Client: The target is the FKBP-type PPIase domain of trigger factor from Bdellovibrio bacteriovorus: GDIAVINFEGFMGGAPLENGSGTDHHLELGAKQFIEGFEDGIVGMKKGETKTLSLKFPDPYHSAELAGKPVEFKVTLNQIKAKVLP

The starting nanobody, numbered sequentially like the target, is: QVKLQESGGGLVQPGGSLRLSCASSVPLSNFFIMGWYRQAPGKQRELVAGIDSLHITNYADSVKGRFTISRDDAKNTVFLQMNSLTTEDTAVYYCNALRKIDGRDYFYWGQGTQVTVSS

The two are predicted to dock like this:
């Protein structure tokens, strides 16, 4: 339920993924609406830590060119915020 | 009760621009992928642009370089900026969202907004 504020860069075959990066992206841990393994890979990171996640795009995916293909995400954890619950 | 509401369609001259909006009744974090589809008379509905929860985008070849999809999570809104429009872009444009729950895919559609490119 916490909010991770992250920077990330996606790479395929060592090349930067076009439009596959983000700065200060707010990610709700536990939402389960991310590429499989992405949010699990962030669990346990410390503030300021950078980690590379080796994942795979789902198949099917909105991009047929990416579907099912391996991808690496270089993720930096900037901050963790508590979610305000109702 | 997920609702998607499109706006911003209309009549525009060739070479012109329009910006479509899709307002969601729920936070965009509920969705795995959001996107825009279009359907011209007599044609099948086709994907125009998509954006996922990491803001990774995809575009149909016919619109790449002219259209830009974006999202504003604070406003629960997805946008489609359409530049350099041609008559081939005339269609009803639909907002779409995909949510994944317990291994199942749930799709949500707006009612559509008409875009007409004509002299």
């Amino acid at each position: 339920g916490d909010i991770a504020v992250i920077n990330f860069e996606g790479f395929m075959g060592g090349a930067p993924l076009e439009n596959g990066s983000g700065t200060d992206h707010h990610l709700e841990l536990g939402a389960k609406q991310f590429i499989e393994g992405f949010e699990d890979g962030i669990v346990g990171m410390k503030k300021g830590e950078t980690k590379t996640l080796s994942l795979k795009f789902p198949d099917p995916y909105h991009s047929a060119e990416l579907a099912g293909k391996p991808v690496e995400f270089k993720v930096t954890l900037n901050q963790i915020k508590a979610k305000v619950l109702p | 009760q997920v609702k998607l509401q499109e706006s911003g369609g209309g009549l525009v001259q060739p070479g012109g621009s329009l910006r479509l909006s899709c307002a969601s009744s729920v936070p965009l974090s509920n969705f795995f992928i959001m996107g825009w589809y279009r359907q011209a008379p007599g044609k099948q509905r086709e994907l125009v642009a998509g954006i996922d929860s990491l803001h990774i985008t995809n575009y149909a070849d016919s619109v790449k370089g002219r259209f830009t999809i974006s999202r504003d999570d604070a406003k629960n809104t997805v946008f489609l900026q359409m530049n350099s429009l041609t008559t081939e872009d005339t269609a009803v444009y639909y907002c779409n969202a995909l949510r994944k729950i317990d291994g199942r895919d749930y799709f949500y559609w707006g009612q559509g907004t008409q875009v007409t490119v004509s002299s």

Consultant: Every structure and binding effect here is computed rather than measured.

Client: Which better describes the binder with Ile56 to Ser: stronger than the start, or weaker?

Consultant: Weaker, by prediction. This CDR2 isoleucine packs against the target's Phe57 and Phe73, and its backbone hydrogen-bonds to His62. The mutant cannot be placed reliably. Serine is probably too small and polar for that aromatic patch, so the start remains our reference.

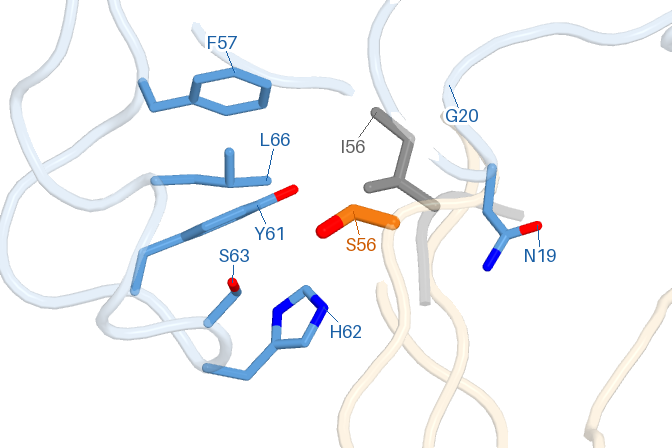
Binder Ile56 to Ser, with the old side chain gray, the new one orange, and target residues including Phe57 and His62 blue. In every panel, a dashed line is a polar contact in that particular model; the text counts only contacts that most of the models share.

Client: Does Ser53 to Thr improve binding?

Consultant: No, predicted binding is neither better nor worse. Either CDR2 residue hydrogen-bonds to the target's His25 and Gln33 backbone and rests against Phe34. Threonine retains the hydroxyl, and its added packing on Gln33 apparently matters little. Serine stays.

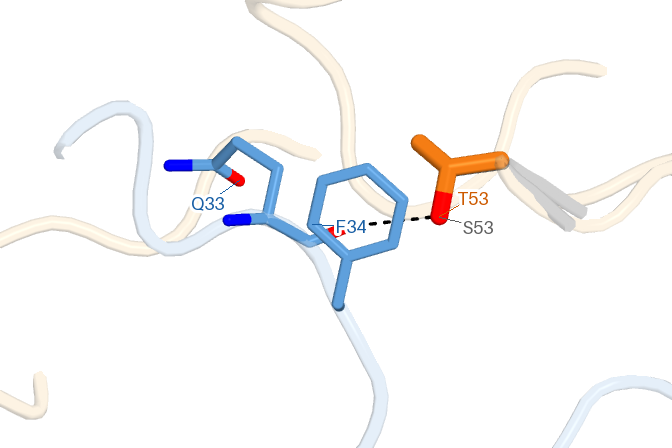
Binder Ser53 to Thr, with target Gln33 and Phe34.

Client: Weaker or stronger: the binder with Lys100 to Glu?

Consultant: Weaker in the model. This CDR3 lysine hydrogen-bonds through its backbone to the target's Gln33, and the mutant has no dependable pose. Glutamate could offer the same backbone, so the charge reversal may be responsible.

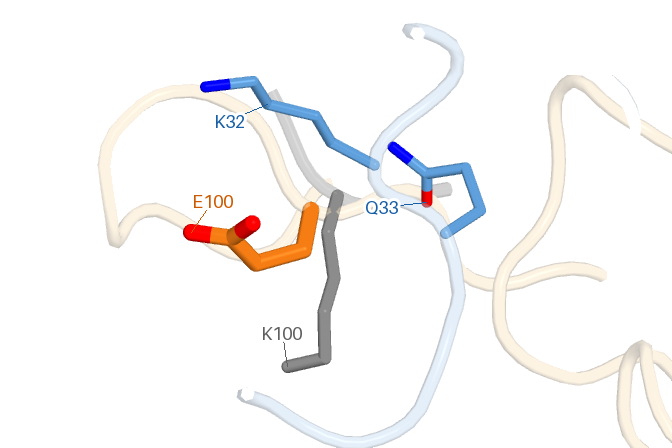
Binder Lys100 to Glu, with target Lys32 and Gln33.

Client: What's the verdict on Arg99 to Pro?

Consultant: Unfavourable, with weaker predicted binding. The arginine only grazes the target's Gln33, yet the mutant's placement is uncertain. Arg99 may support the shape of CDR3, which proline could distort.

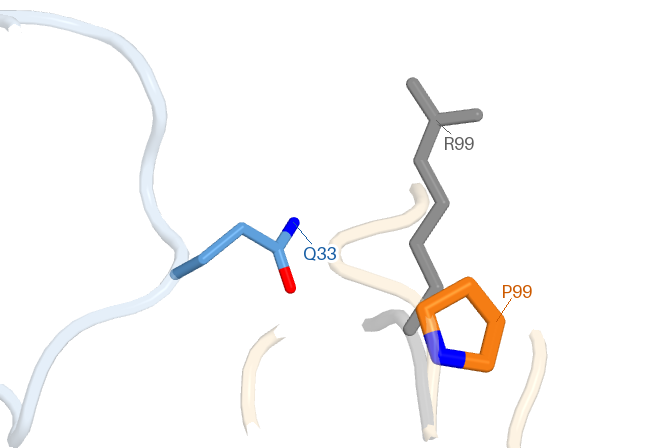
Binder Arg99 to Pro, overlaid on the reference's pose, with target Gln33.

Client: Is the Asn58 to Ser mutant a stronger binder than the reference, or a weaker one?

Consultant: A stronger one, by prediction, and it becomes the reference. The CDR2 asparagine hydrogen-bonds to the backbone of the target's His62 and packs on His62 and Ser63. Serine leaves Ser63 but bonds to the histidine's side chain, as the binder's Asp52 now does too. A short hydroxyl-bearing residue seems to fit better here.

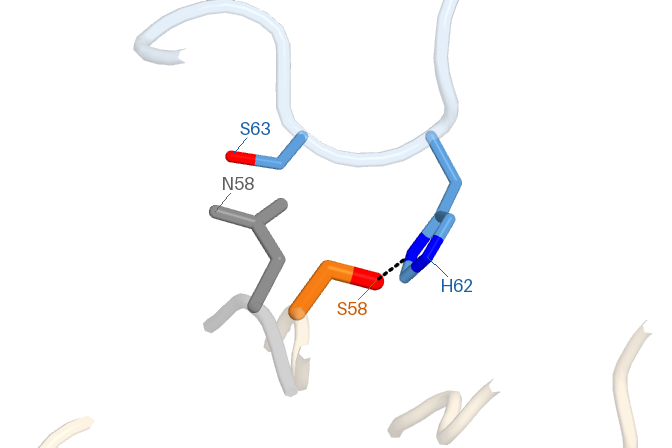
Binder Asn58 to Ser, with target His62 and Ser63.

Client: Is Phe31 to Ile an improvement?

Consultant: No, computed binding is about the same. Either side chain at this CDR1 position merely brushes the target's Gln33, so the ring seems dispensable. The reference is unchanged.

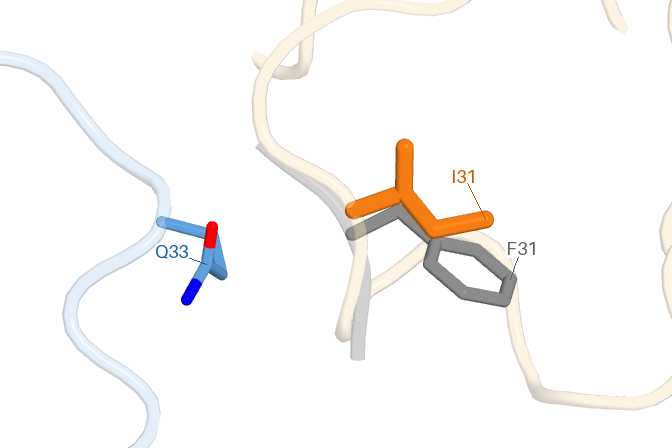
Binder Phe31 to Ile, with target Gln33.

Client: Weaker or stronger with Asn30 to Lys?

Consultant: Predicted weaker. The CDR1 asparagine skims the target's Glu28 and Gln33. Lysine skims only Gln33, forming no salt bridge with Glu28. Such faint contacts hardly explain the decline.

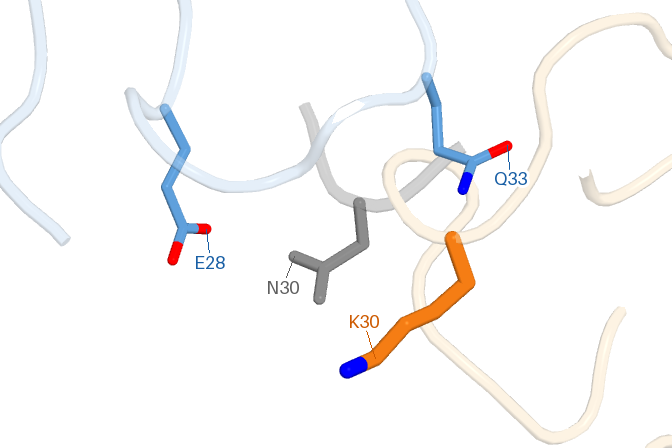
Binder Asn30 to Lys, with target Glu28 and Gln33.

Client: What's the verdict on Ile56 to Leu?

Consultant: Unfavourable: modelled binding weakens. In this reference, isoleucine nestles among the target's Asn19, Gly20, Phe57, Tyr61, His62 and Leu66. Leucine packs only on Gly20 and Phe57, with a backbone hydrogen bond to His62. Its different branching may fit this arrangement less well.

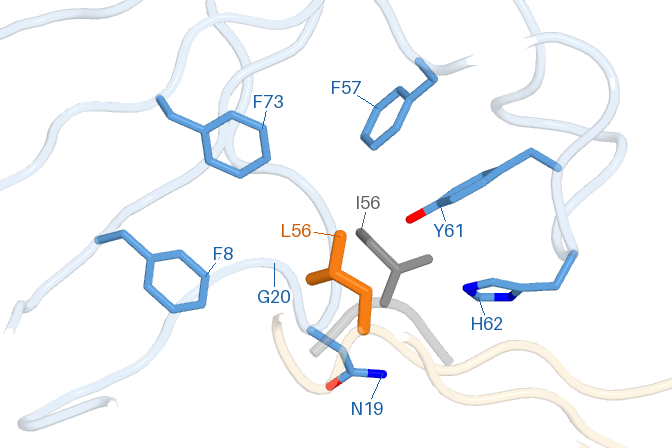
Binder Ile56 to Leu, with target Gly20, Phe57, Tyr61 and His62.

Client: Which describes the His55 to Ser mutant, stronger or weaker?

Consultant: Weaker, the prediction says. This CDR2 histidine lies against the target's Phe8 and hydrogen-bonds to His25 and the Ser21 backbone. Serine scarcely reaches Asn19 and His25, and is probably too short to replace a ring that both packs and bonds.

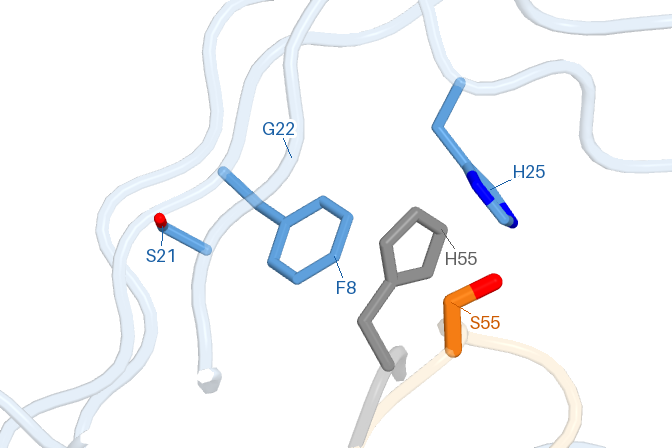
Binder His55 to Ser, with target Phe8, Ser21 and His25.

Client: Does Ser58 to Asp improve binding?

Consultant: No, it is a predicted regression. Aspartate still touches the target's His62 but loses serine's hydrogen bond to it. As with asparagine, the larger group may be less well placed than a hydroxyl.

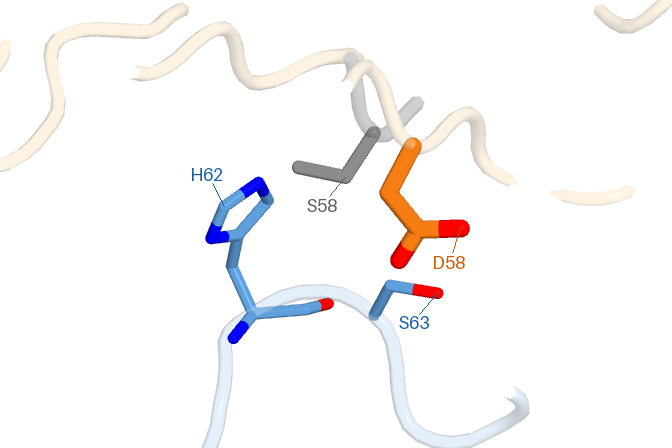
Binder Ser58 to Asp, with target His62 and Ser63.

Client: Weaker or stronger: Thr57 to Val?

Consultant: Neither, as modelled. The CDR2 threonine hydrogen-bonds to the target's Asn19, while the similarly shaped valine simply packs there. That bond appears to be worth little, though threonine stays.

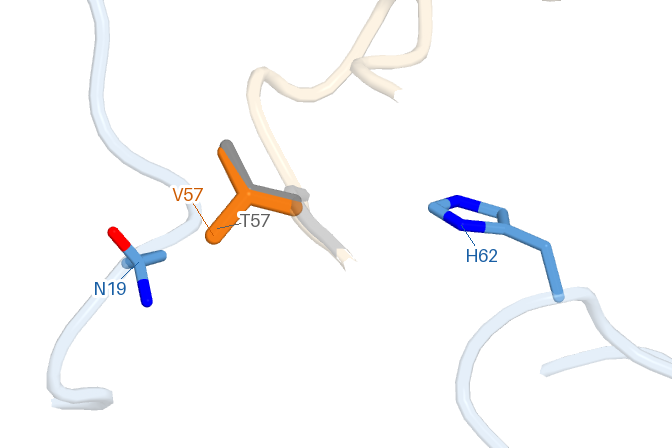
Binder Thr57 to Val, with target Asn19 and His62.

Client: And the verdict on Ser53 to Pro?

Consultant: Very unfavourable, with much weaker predicted binding. Proline preserves the contacts with the target's His25 and Phe34 but loses the hydrogen bond to the Gln33 backbone. Serine and threonine share a hydroxyl that probably matters, and proline may also strain the loop.

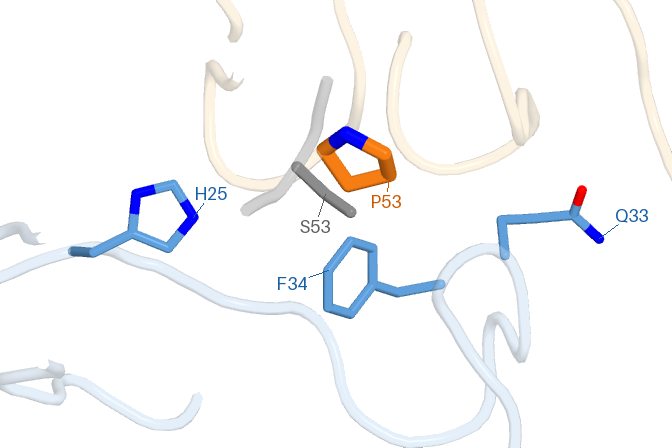
Binder Ser53 to Pro, with target His25, Gln33 and Phe34.

Client: Is the Arg99 to Tyr mutant stronger than the reference, or weaker?

Consultant: Far weaker, by prediction. Tyrosine packs on the target's Gln33, which arginine only grazes, so the local contacts don't explain it. Together with proline, this suggests an indirect role for the arginine.

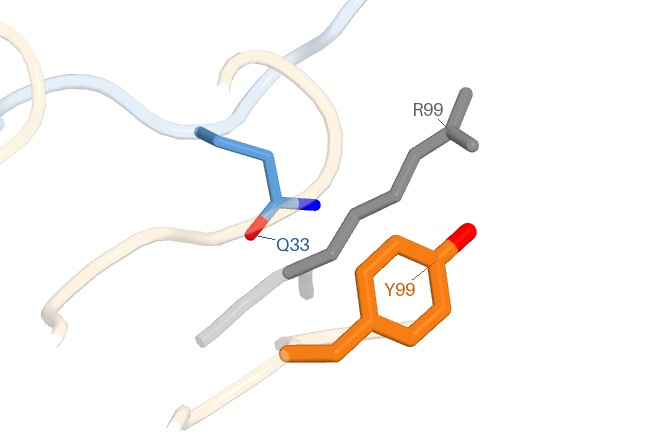
Binder Arg99 to Tyr, with target Gln33.

Client: Does Ser53 to Arg represent an improvement?

Consultant: No, a large computed regression. Arginine adds a salt bridge with the target's Glu39, a hydrogen bond to the Glu28 backbone and packing on Leu27 and Gln33. Like proline, though, it gives up the bond to the Gln33 backbone. The new contacts apparently cannot replace a small, well-placed hydroxyl.

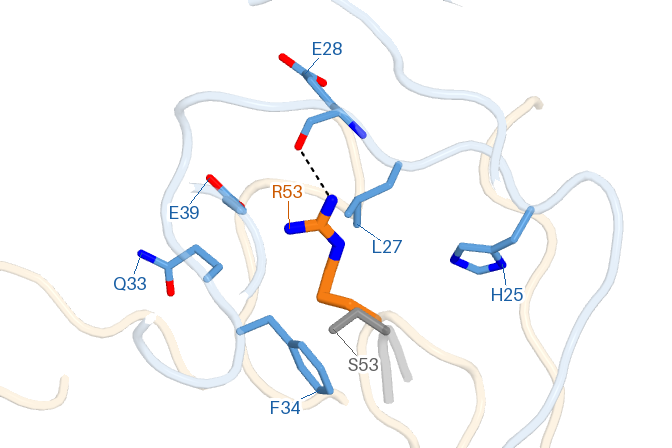
Binder Ser53 to Arg, with target Glu28, Gln33 and Glu39.

Client: Weaker or stronger with Phe32 to Tyr?

Consultant: Much weaker in the model. Both CDR1 residues pack on the target's Gln33 and hydrogen-bond to it through their backbone, and tyrosine also reaches Phe34 and Ile35. Its hydroxyl may be costly to bury among those nonpolar groups, though the contacts alone don't account for the drop.

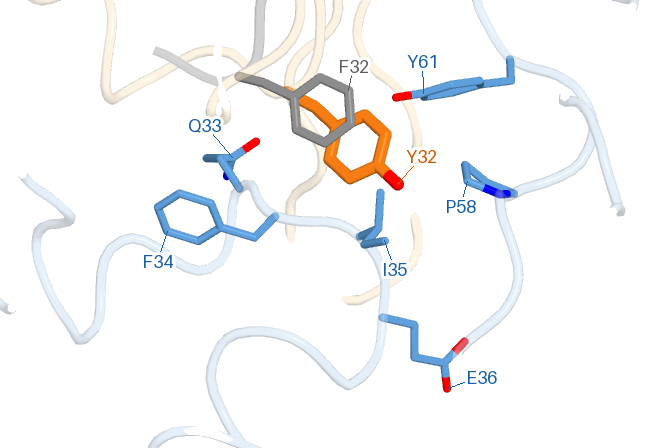
Binder Phe32 to Tyr, with target Gln33, Phe34 and Ile35.

Client: What's the verdict on Ile33 to Glu?

Consultant: Very favourable: predicted binding improves greatly, making this the reference. The CDR1 isoleucine only packs on the target's His62. Glutamate keeps that contact and hydrogen-bonds to the histidine's backbone, plausibly anchoring the loop. The binder's Phe32 also gains packing on the target's Ile35, Pro58 and Tyr61, while the binder's Asp52 lets go of His62.

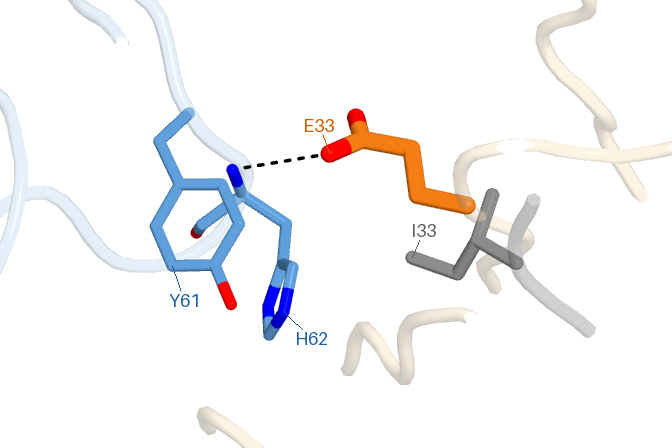
Binder Ile33 to Glu, with target Tyr61 and His62.

Client: On this reference, is the Ile56 to Leu mutant stronger or weaker?

Consultant: Neither; it is predicted to bind equivalently. Leucine trades the target's Phe73 for Gly20, keeping the Phe57 contact and the backbone bond to His62. Isoleucine, which stays, has less packing to lose in this pose, perhaps explaining why the same mutation costs more without the binder's Glu33.

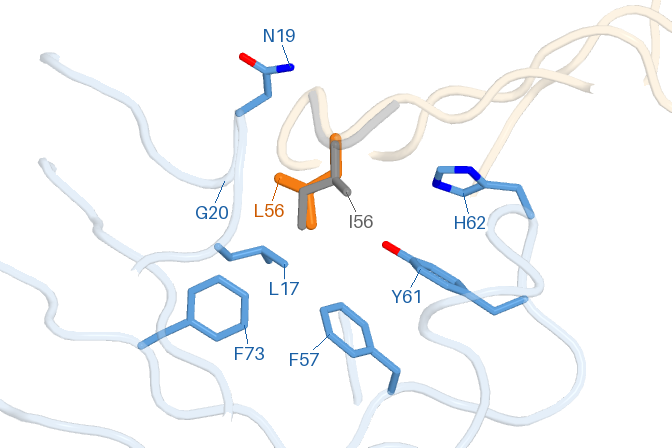
Binder Ile56 to Leu, with target Gly20, Phe57, His62 and Phe73.

Client: Does Leu54 to Ile improve binding?

Consultant: No, it is a predicted regression. Both CDR2 residues sit among the target's Phe8, Phe34, Phe38 and Phe73, so the contacts don't reveal why. Leucine's shape may fit this aromatic pocket more comfortably.

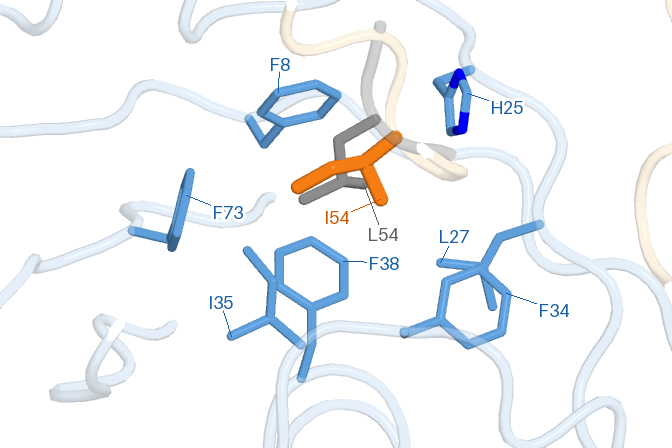
Binder Leu54 to Ile, with target Phe8, Phe34, Phe38 and Phe73.

Client: Which design is best overall?

Consultant: The one carrying Asn58 to Ser and Ile33 to Glu. It is predicted to bind far better than the start, with moderate confidence in the modelled interface. Its sequence is: QVKLQESGGGLVQPGGSLRLSCASSVPLSNFFEMGWYRQAPGKQRELVAGIDSLHITSYADSVKGRFTISRDDAKNTVFLQMNSLTTEDTAVYYCNALRKIDGRDYFYWGQGTQVTVSS

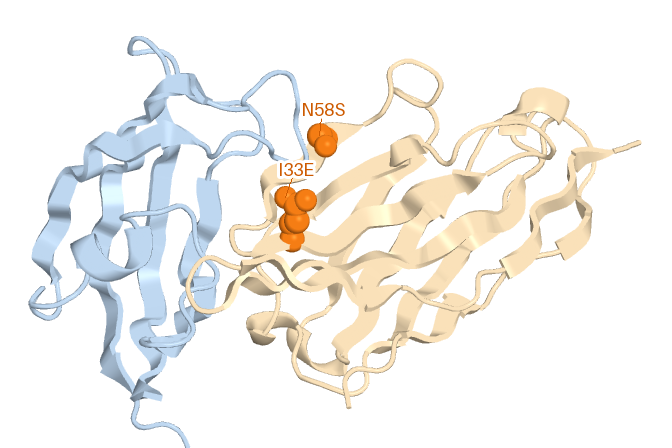
The whole final complex, with the target pale blue, the binder pale orange and the side chains that differ from the start as orange spheres.

Client: What does this target want from a binder?

Consultant: The predictions favour hydrophobic side chains on its aromatic surface, with precise hydrogen bonds around them. On the binder, that means Leu54 in the phenylalanine pocket, isoleucine at 56 (or leucine when Glu33 is present), and Phe32 against the target's Gln33 and its neighbours. The binder's Glu33 and Ser58 engage the target's His62. Binder position 53 needs a small hydroxyl-bearing residue for the target's Gln33 backbone, and 55 prefers histidine beside the target's His25.

Binder positions 31 and 57 tolerate the conservative mutations tried, while Asn30, Arg99 and Lys100 are best kept despite their modest contacts. The predictions argue against serine at 55 or 56, proline or arginine at 53, isoleucine at 54, aspartate at 58 and tyrosine at 32, even where the replacement touches more of the target.